# Side-chain requirements of an antibody interface with NapD

A site that mixes exposed hydrophobic side chains with carboxylates poses a chemical problem: a binder must exclude water from the first without stranding the second. The chaperone NapD from Gammaproteobacteria presents such a surface across its β-strands and adjoining loops, and this section compares variants of an antibody Fv against it. Every structure and effect on binding described here comes from calculation, not from measurement.

Target sequence: MPKNEVHISSLIVHCQPEQLQTVTAQISDIDGAEVYGDSPEGKLIVVLETATHGFITDTIDVINNLPHVLNTVMVYHQIEPEEIYTEHTELEPNTGNQQSQVEGEV

Starting Fv: VH: EVQLVQSGAEVKKPGESLKISCKGSGYDSTGVFIAWVRQMPGKGLEWMGMILPEESIKRYSPSFQGQVTISADKSITTAYLQWSSLKASDTAMYYCARFRIGYGLALDYWGQGTLVTVSS VL: DIVMTQTPLSSPVTLGQPASISCRSSQSLLNSRGKRRLSWLQQRPGQPPRLLIYKLSNRFSGVPDRFSGSGAGTDFTLKISRVEAEDVGVYYCMQNLGSLFTFGGGTKVEIK

Binder residues carry H: (heavy) or L: (light) and are numbered sequentially along each chain; unprefixed residues belong to NapD. Each mutant is made from and compared with the reference, the best design so far.

## L:lysine 35 to tryptophan and L:asparagine 58 to tyrosine

Predicted binding is essentially unchanged, and the starting Fv remains the reference. L:Trp35 trades a glancing contact with Glu49 for packing against Val6, while L:Tyr58, like the asparagine, only skims the target near Glu83.

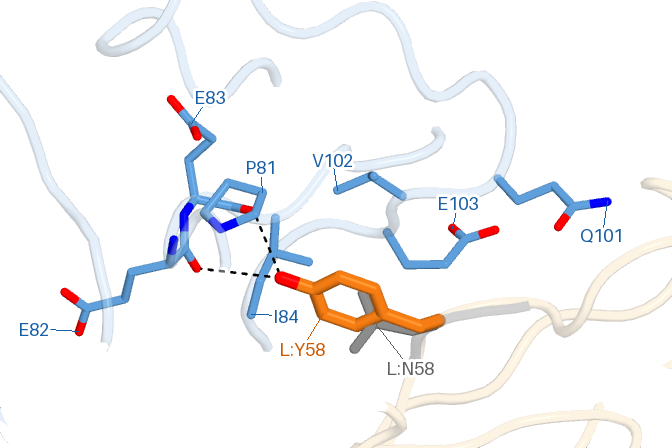
L:asparagine 58 to tyrosine near Pro81 and Glu83, with the old binder overlaid on the new pose (old side chain gray, new orange, target blue). The close-ups each come from a single predicted structure, whose polar contacts are dashed; the discussion ignores those that don't recur across predictions.

## H:leucine 105 to phenylalanine

This mutation is predicted to be advantageous and is carried forward. The leucine in CDR-H3 scarcely reaches Tyr36, whereas H:Phe105 rests against Ile8, Tyr36 and Val47. The larger ring probably fills hydrophobic space left open above the strands.

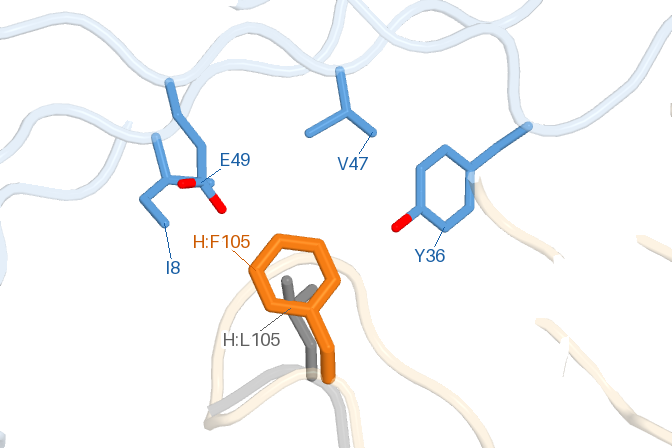
H:leucine 105 to phenylalanine, with Ile8, Tyr36 and Val47.

## H:glutamate 55 to phenylalanine, H:lysine 58 to glutamate and L:serine 99 to phenylalanine

The mutant scores below the reference and is set aside. Both phenylalanines make nonpolar contacts, but the H:Glu55 salt bridge to Lys43 disappears, as do the hydrogen bonds from H:Lys58 to Asp38 and L:Ser99 to Val35. Added packing apparently fails to repay these polar losses, although no single mutation can be blamed.

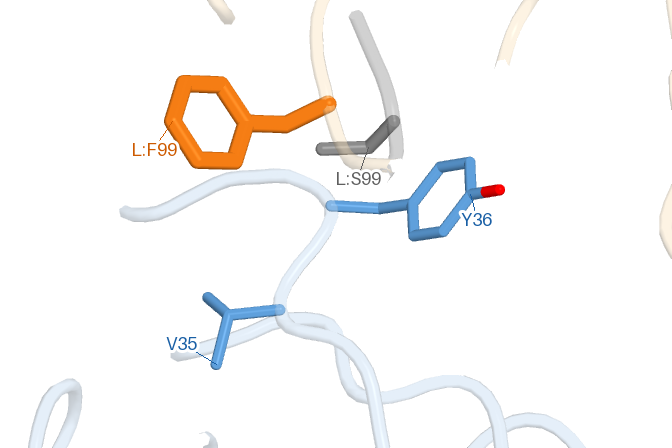
L:serine 99 to phenylalanine, with Val35 and Tyr36.

## H:isoleucine 57 to glutamine

Predicted binding is sharply reduced, so isoleucine stays. This CDR-H2 residue lies across Gly37, Asp38, Lys43 and Ile45; glutamine keeps only Lys43 and Ile45 as the pose shifts. A flexible amide probably suits this surface less than a branched hydrocarbon does.

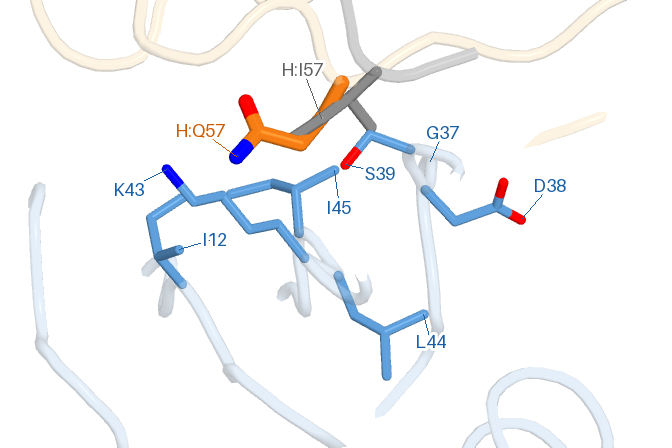
H:isoleucine 57 to glutamine, with Gly37, Asp38, Lys43 and Ile45.

## H:tyrosine 103 to methionine

The mutation is predicted to be severely damaging and is dropped. H:Tyr103 leans against Tyr76, whereas methionine finds no lasting partner. H:Arg59 and H:Phe99 also leave Tyr36, suggesting that the ring helps position the wider interface.

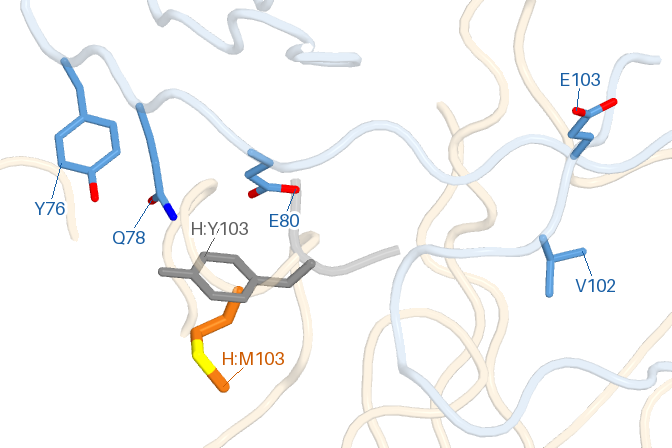
H:tyrosine 103 to methionine, with Tyr76, Gln78 and Glu80.

## L:serine 57 to glutamine and L:serine 99 to leucine

This pair scores below the reference, which stands. L:Gln57 merely grazes Tyr85 and Asn94. L:Leu99 touches Val35 and Tyr36 but cannot reproduce the serine's hydrogen bond to the Val35 backbone, and neighboring L:Gly98 loses its bond to Glu34. Bulk may displace CDR-L3 here.

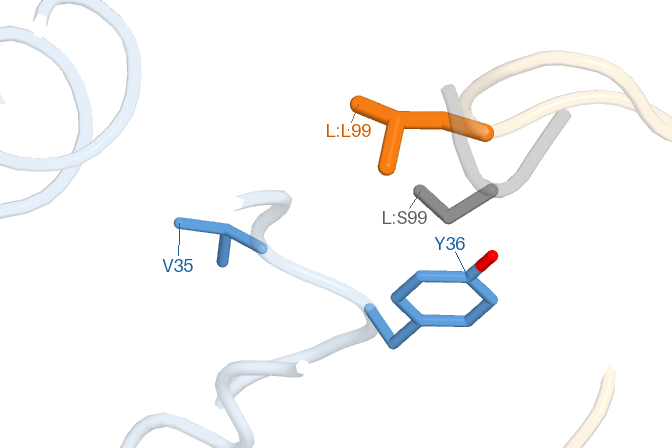
L:serine 99 to leucine, with Val35 and Tyr36.

## H:lysine 58 to arginine and H:phenylalanine 105 to leucine

Predicted binding is reduced, and neither mutation is kept. H:Arg58 preserves the backbone bond to Asp38, but H:Leu105 gives up Ile8, Val47 and most contact with Tyr36. The earlier single mutant makes this reversion the likely cause.

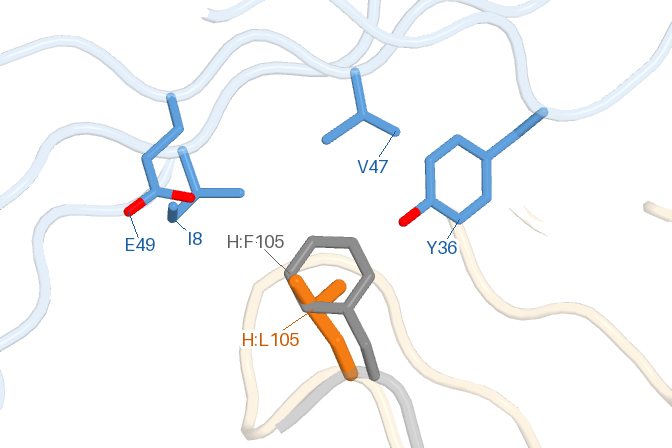
H:phenylalanine 105 to leucine, with Ile8, Tyr36 and Val47.

## H:isoleucine 57 to arginine and H:isoleucine 101 to glutamine

The mutant scores far below the reference and is discarded. Its placement is too uncertain for contacts to be assigned. The isoleucines cover Ile45 and Val47, respectively, so polar replacements plausibly remove hydrophobic anchoring.

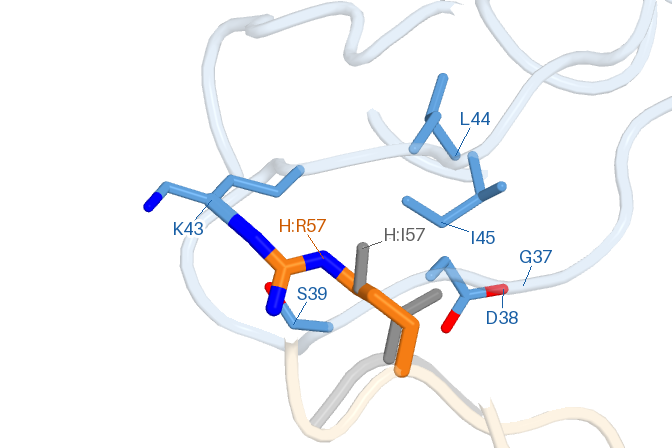
H:isoleucine 57 to arginine, with Asp38, Lys43 and Ile45.

## L:tyrosine 54 to aspartate and L:serine 99 to glycine

Predicted binding is improved, giving a new reference. Neither residue at framework position L:54 engages NapD steadily, and L:Gly99 forfeits the bond to Val35. In the shifted pose, H:Arg59 bonds to that backbone and H:Glu55 gains a backbone bond to Lys43, but H:Phe105 loses Tyr36 and Val47. These mixed changes do not clearly explain the gain.

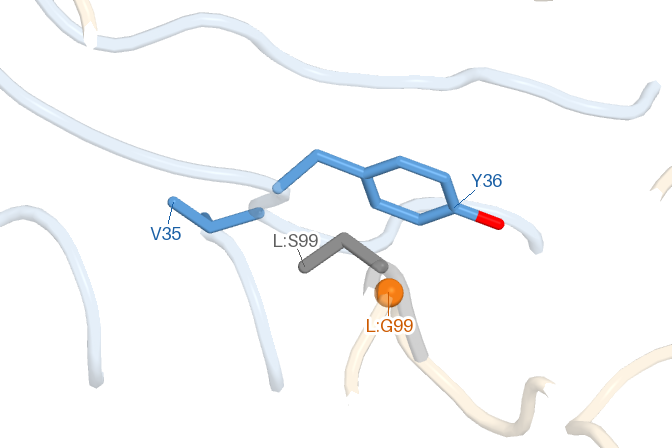
L:serine 99 to glycine, with Val35 and Tyr36.

## H:arginine 100 to alanine and L:glycine 98 to arginine

The pair is predicted to be tolerated but is not adopted. H:Ala100 loses the arginine's contact with Glu103, while L:Arg98 settles against Glu34, which glycine only brushes. Gains and losses may cancel.

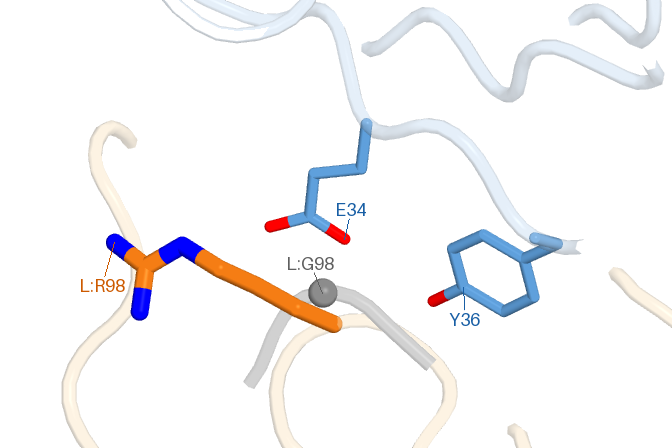
L:glycine 98 to arginine, with Glu34 and Tyr36.

## L:arginine 59 to phenylalanine

This mutant scores about level with the reference, which is retained. L:Arg59 contacts Leu91, whereas phenylalanine has no steady partner, suggesting that this peripheral contact contributes little.

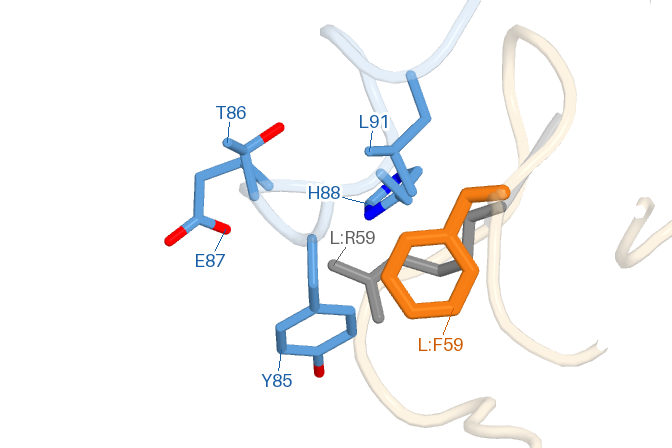
L:arginine 59 to phenylalanine near Glu87 and Leu91, with the old binder overlaid on the new pose.

## L:arginine 37 to isoleucine and L:serine 61 to threonine

Predicted binding is greatly reduced, and the pair is rejected. L:Arg37 forms salt bridges with Glu34 and Glu49 and a hydrogen bond with Tyr36, none of which isoleucine can supply. L:Thr61 loses only faint contacts with Asn94 and Asn97, so the missing charge is the likelier cause.

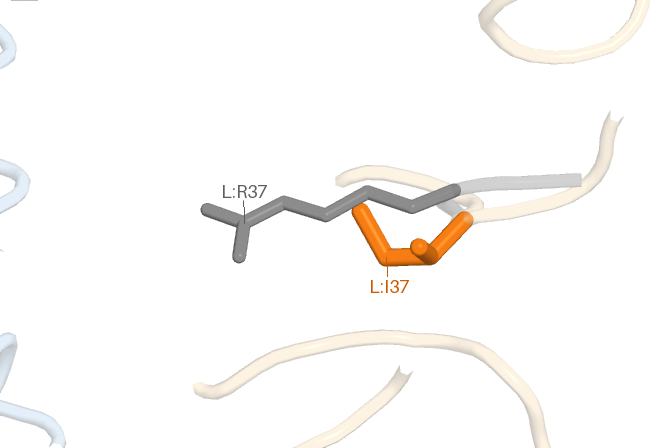
L:arginine 37 to isoleucine, with the old binder overlaid on the new pose and no target residue near enough to draw.

## H:glycine 102 to alanine and L:serine 61 to threonine

These mutations are predicted to be tolerated, leaving the reference in place. The H:Ala102 methyl group firms up contact with Ile8 and Gln78 without evident benefit. L:Thr61 again has no steady partner, and its tolerance here further implicates the loss of L:Arg37 in the preceding mutant.

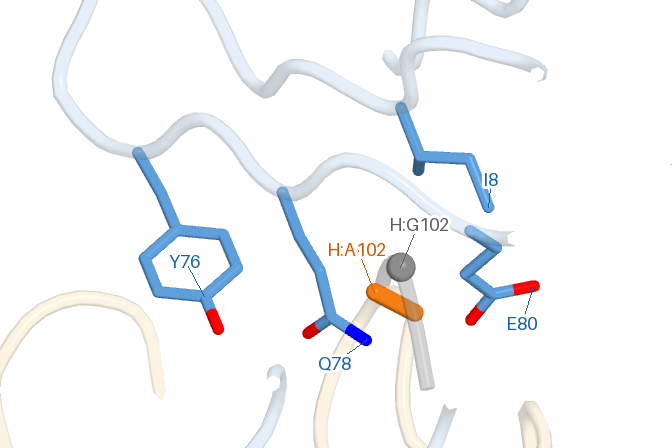
H:glycine 102 to alanine, with Ile8, Tyr76 and Gln78.

## H:isoleucine 101 to leucine, H:leucine 107 to valine and L:aspartate 54 to tyrosine

The mutant scores above the reference and replaces it. H:Leu101 keeps Val47 while exchanging Ser10 and Ile45 for Tyr36 and Tyr76. H:Phe105 regains Tyr36 and Val47, and H:Tyr103 trades Tyr76 for a backbone bond to Glu80. Neither H:107 nor L:54 engages NapD, so leucine's different branching may be responsible, though it is not tested alone.

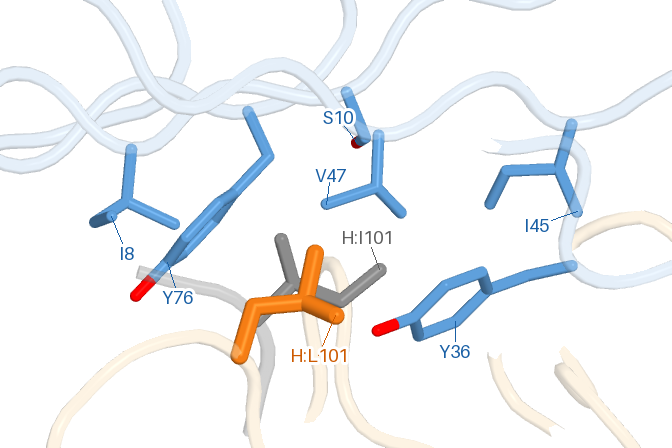
H:isoleucine 101 to leucine, with Tyr36, Val47 and Tyr76.

## L:arginine 33 to valine

Predicted binding is roughly unchanged, and arginine stays. Valine retains contact with Glu49 and Thr50 but loses the salt bridges to Glu49 and Glu82. A new hydrogen bond from L:Ser32 to the Glu49 backbone may partly compensate.

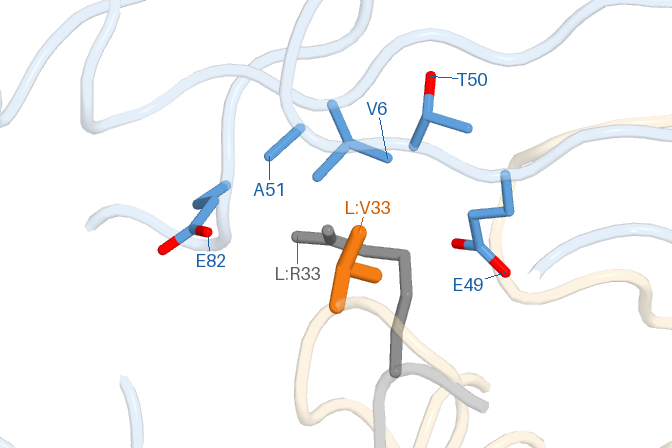
L:arginine 33 to valine, with Glu49, Thr50 and Glu82.

## H:phenylalanine 33 to leucine and H:arginine 100 to lysine

The combination is predicted to be strongly damaging and is not kept. H:Phe33 spans Tyr36 and Ile45, whereas leucine hardly reaches Ile45. Neither residue at H:100 holds the target here, and alanine was tolerated there earlier, so the lost ring probably matters more.

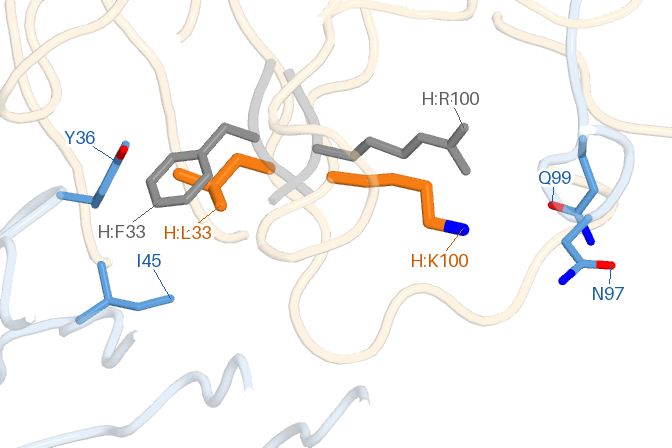
H:phenylalanine 33 to leucine and H:arginine 100 to lysine, with Tyr36, Ile45, Asn97 and Gln99.

## H:leucine 52 to histidine and H:lysine 58 to tyrosine

This pair is predicted to be advantageous and enters the reference. H:His52 maintains contact with Ile45, H:Tyr58 keeps the backbone bond to Asp38 while adding Pro40, and H:Ile57 reaches Ile12. Aromatic rings often stack well against proline, which may contribute, but the mutations' effects are not separated.

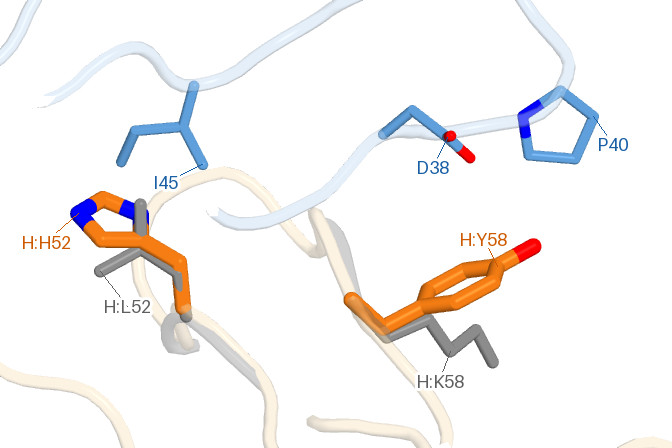
H:lysine 58 to tyrosine and H:leucine 52 to histidine, with Asp38, Pro40 and Ile45.

## H:leucine 101 to proline and L:glycine 99 to alanine

The mutant scores far below the reference and is set aside. Proline, which lacks an amide hydrogen, loses the backbone bond to Tyr76 as well as contact with Tyr36. L:Ala99 presses closer to Tyr36 than glycine does, while H:Arg59 and H:Phe99 withdraw from it. Either mutation could disturb this cluster.

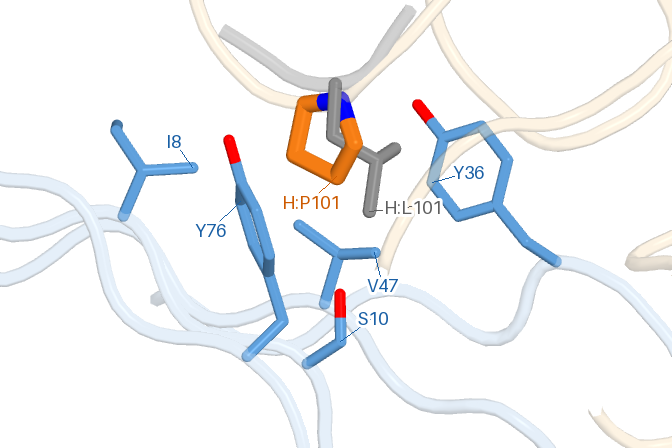
H:leucine 101 to proline, with Tyr36, Val47 and Tyr76.

## What the predictions favor

The best design scores far above the start and has a confidently predicted interface. It differs by H:His52, H:Tyr58, H:Leu101, H:Phe105, H:Val107 and L:Gly99.

Final Fv: VH: EVQLVQSGAEVKKPGESLKISCKGSGYDSTGVFIAWVRQMPGKGLEWMGMIHPEESIYRYSPSFQGQVTISADKSITTAYLQWSSLKASDTAMYYCARFRLGYGFAVDYWGQGTLVTVSS VL: DIVMTQTPLSSPVTLGQPASISCRSSQSLLNSRGKRRLSWLQQRPGQPPRLLIYKLSNRFSGVPDRFSGSGAGTDFTLKISRVEAEDVGVYYCMQNLGGLFTFGGGTKVEIK

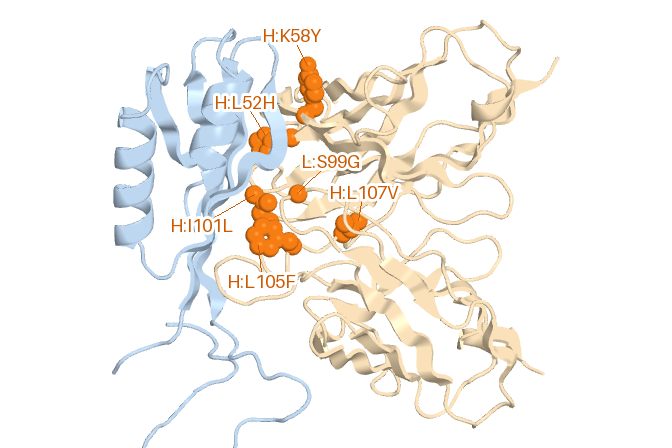
The final complex, with NapD pale blue, the binder pale orange and side chains that differ from the start as orange spheres.

The predictions favor a heavy chain that covers Ile8, Tyr36, Ile45 and Val47 with rings at H:33 and H:105 and branched aliphatic residues at H:57 and H:101. Tyrosine is preferred at H:103, beside Gln78, and suits H:58, beside Pro40. Around this core, they favor complementary charges, chiefly L:Arg37 between Glu34 and Glu49 and probably H:Glu55 against Lys43, together with hydrogen bonds to Val35, Asp38 and Tyr76. Positions L:33 and L:59 are more permissive.

The models disfavor polar residues at H:57 and the replacement of core rings with aliphatic side chains. On the less direct evidence of combined mutations, they also argue against losing the charge at L:37, placing proline at H:101 or adding bulk at L:99.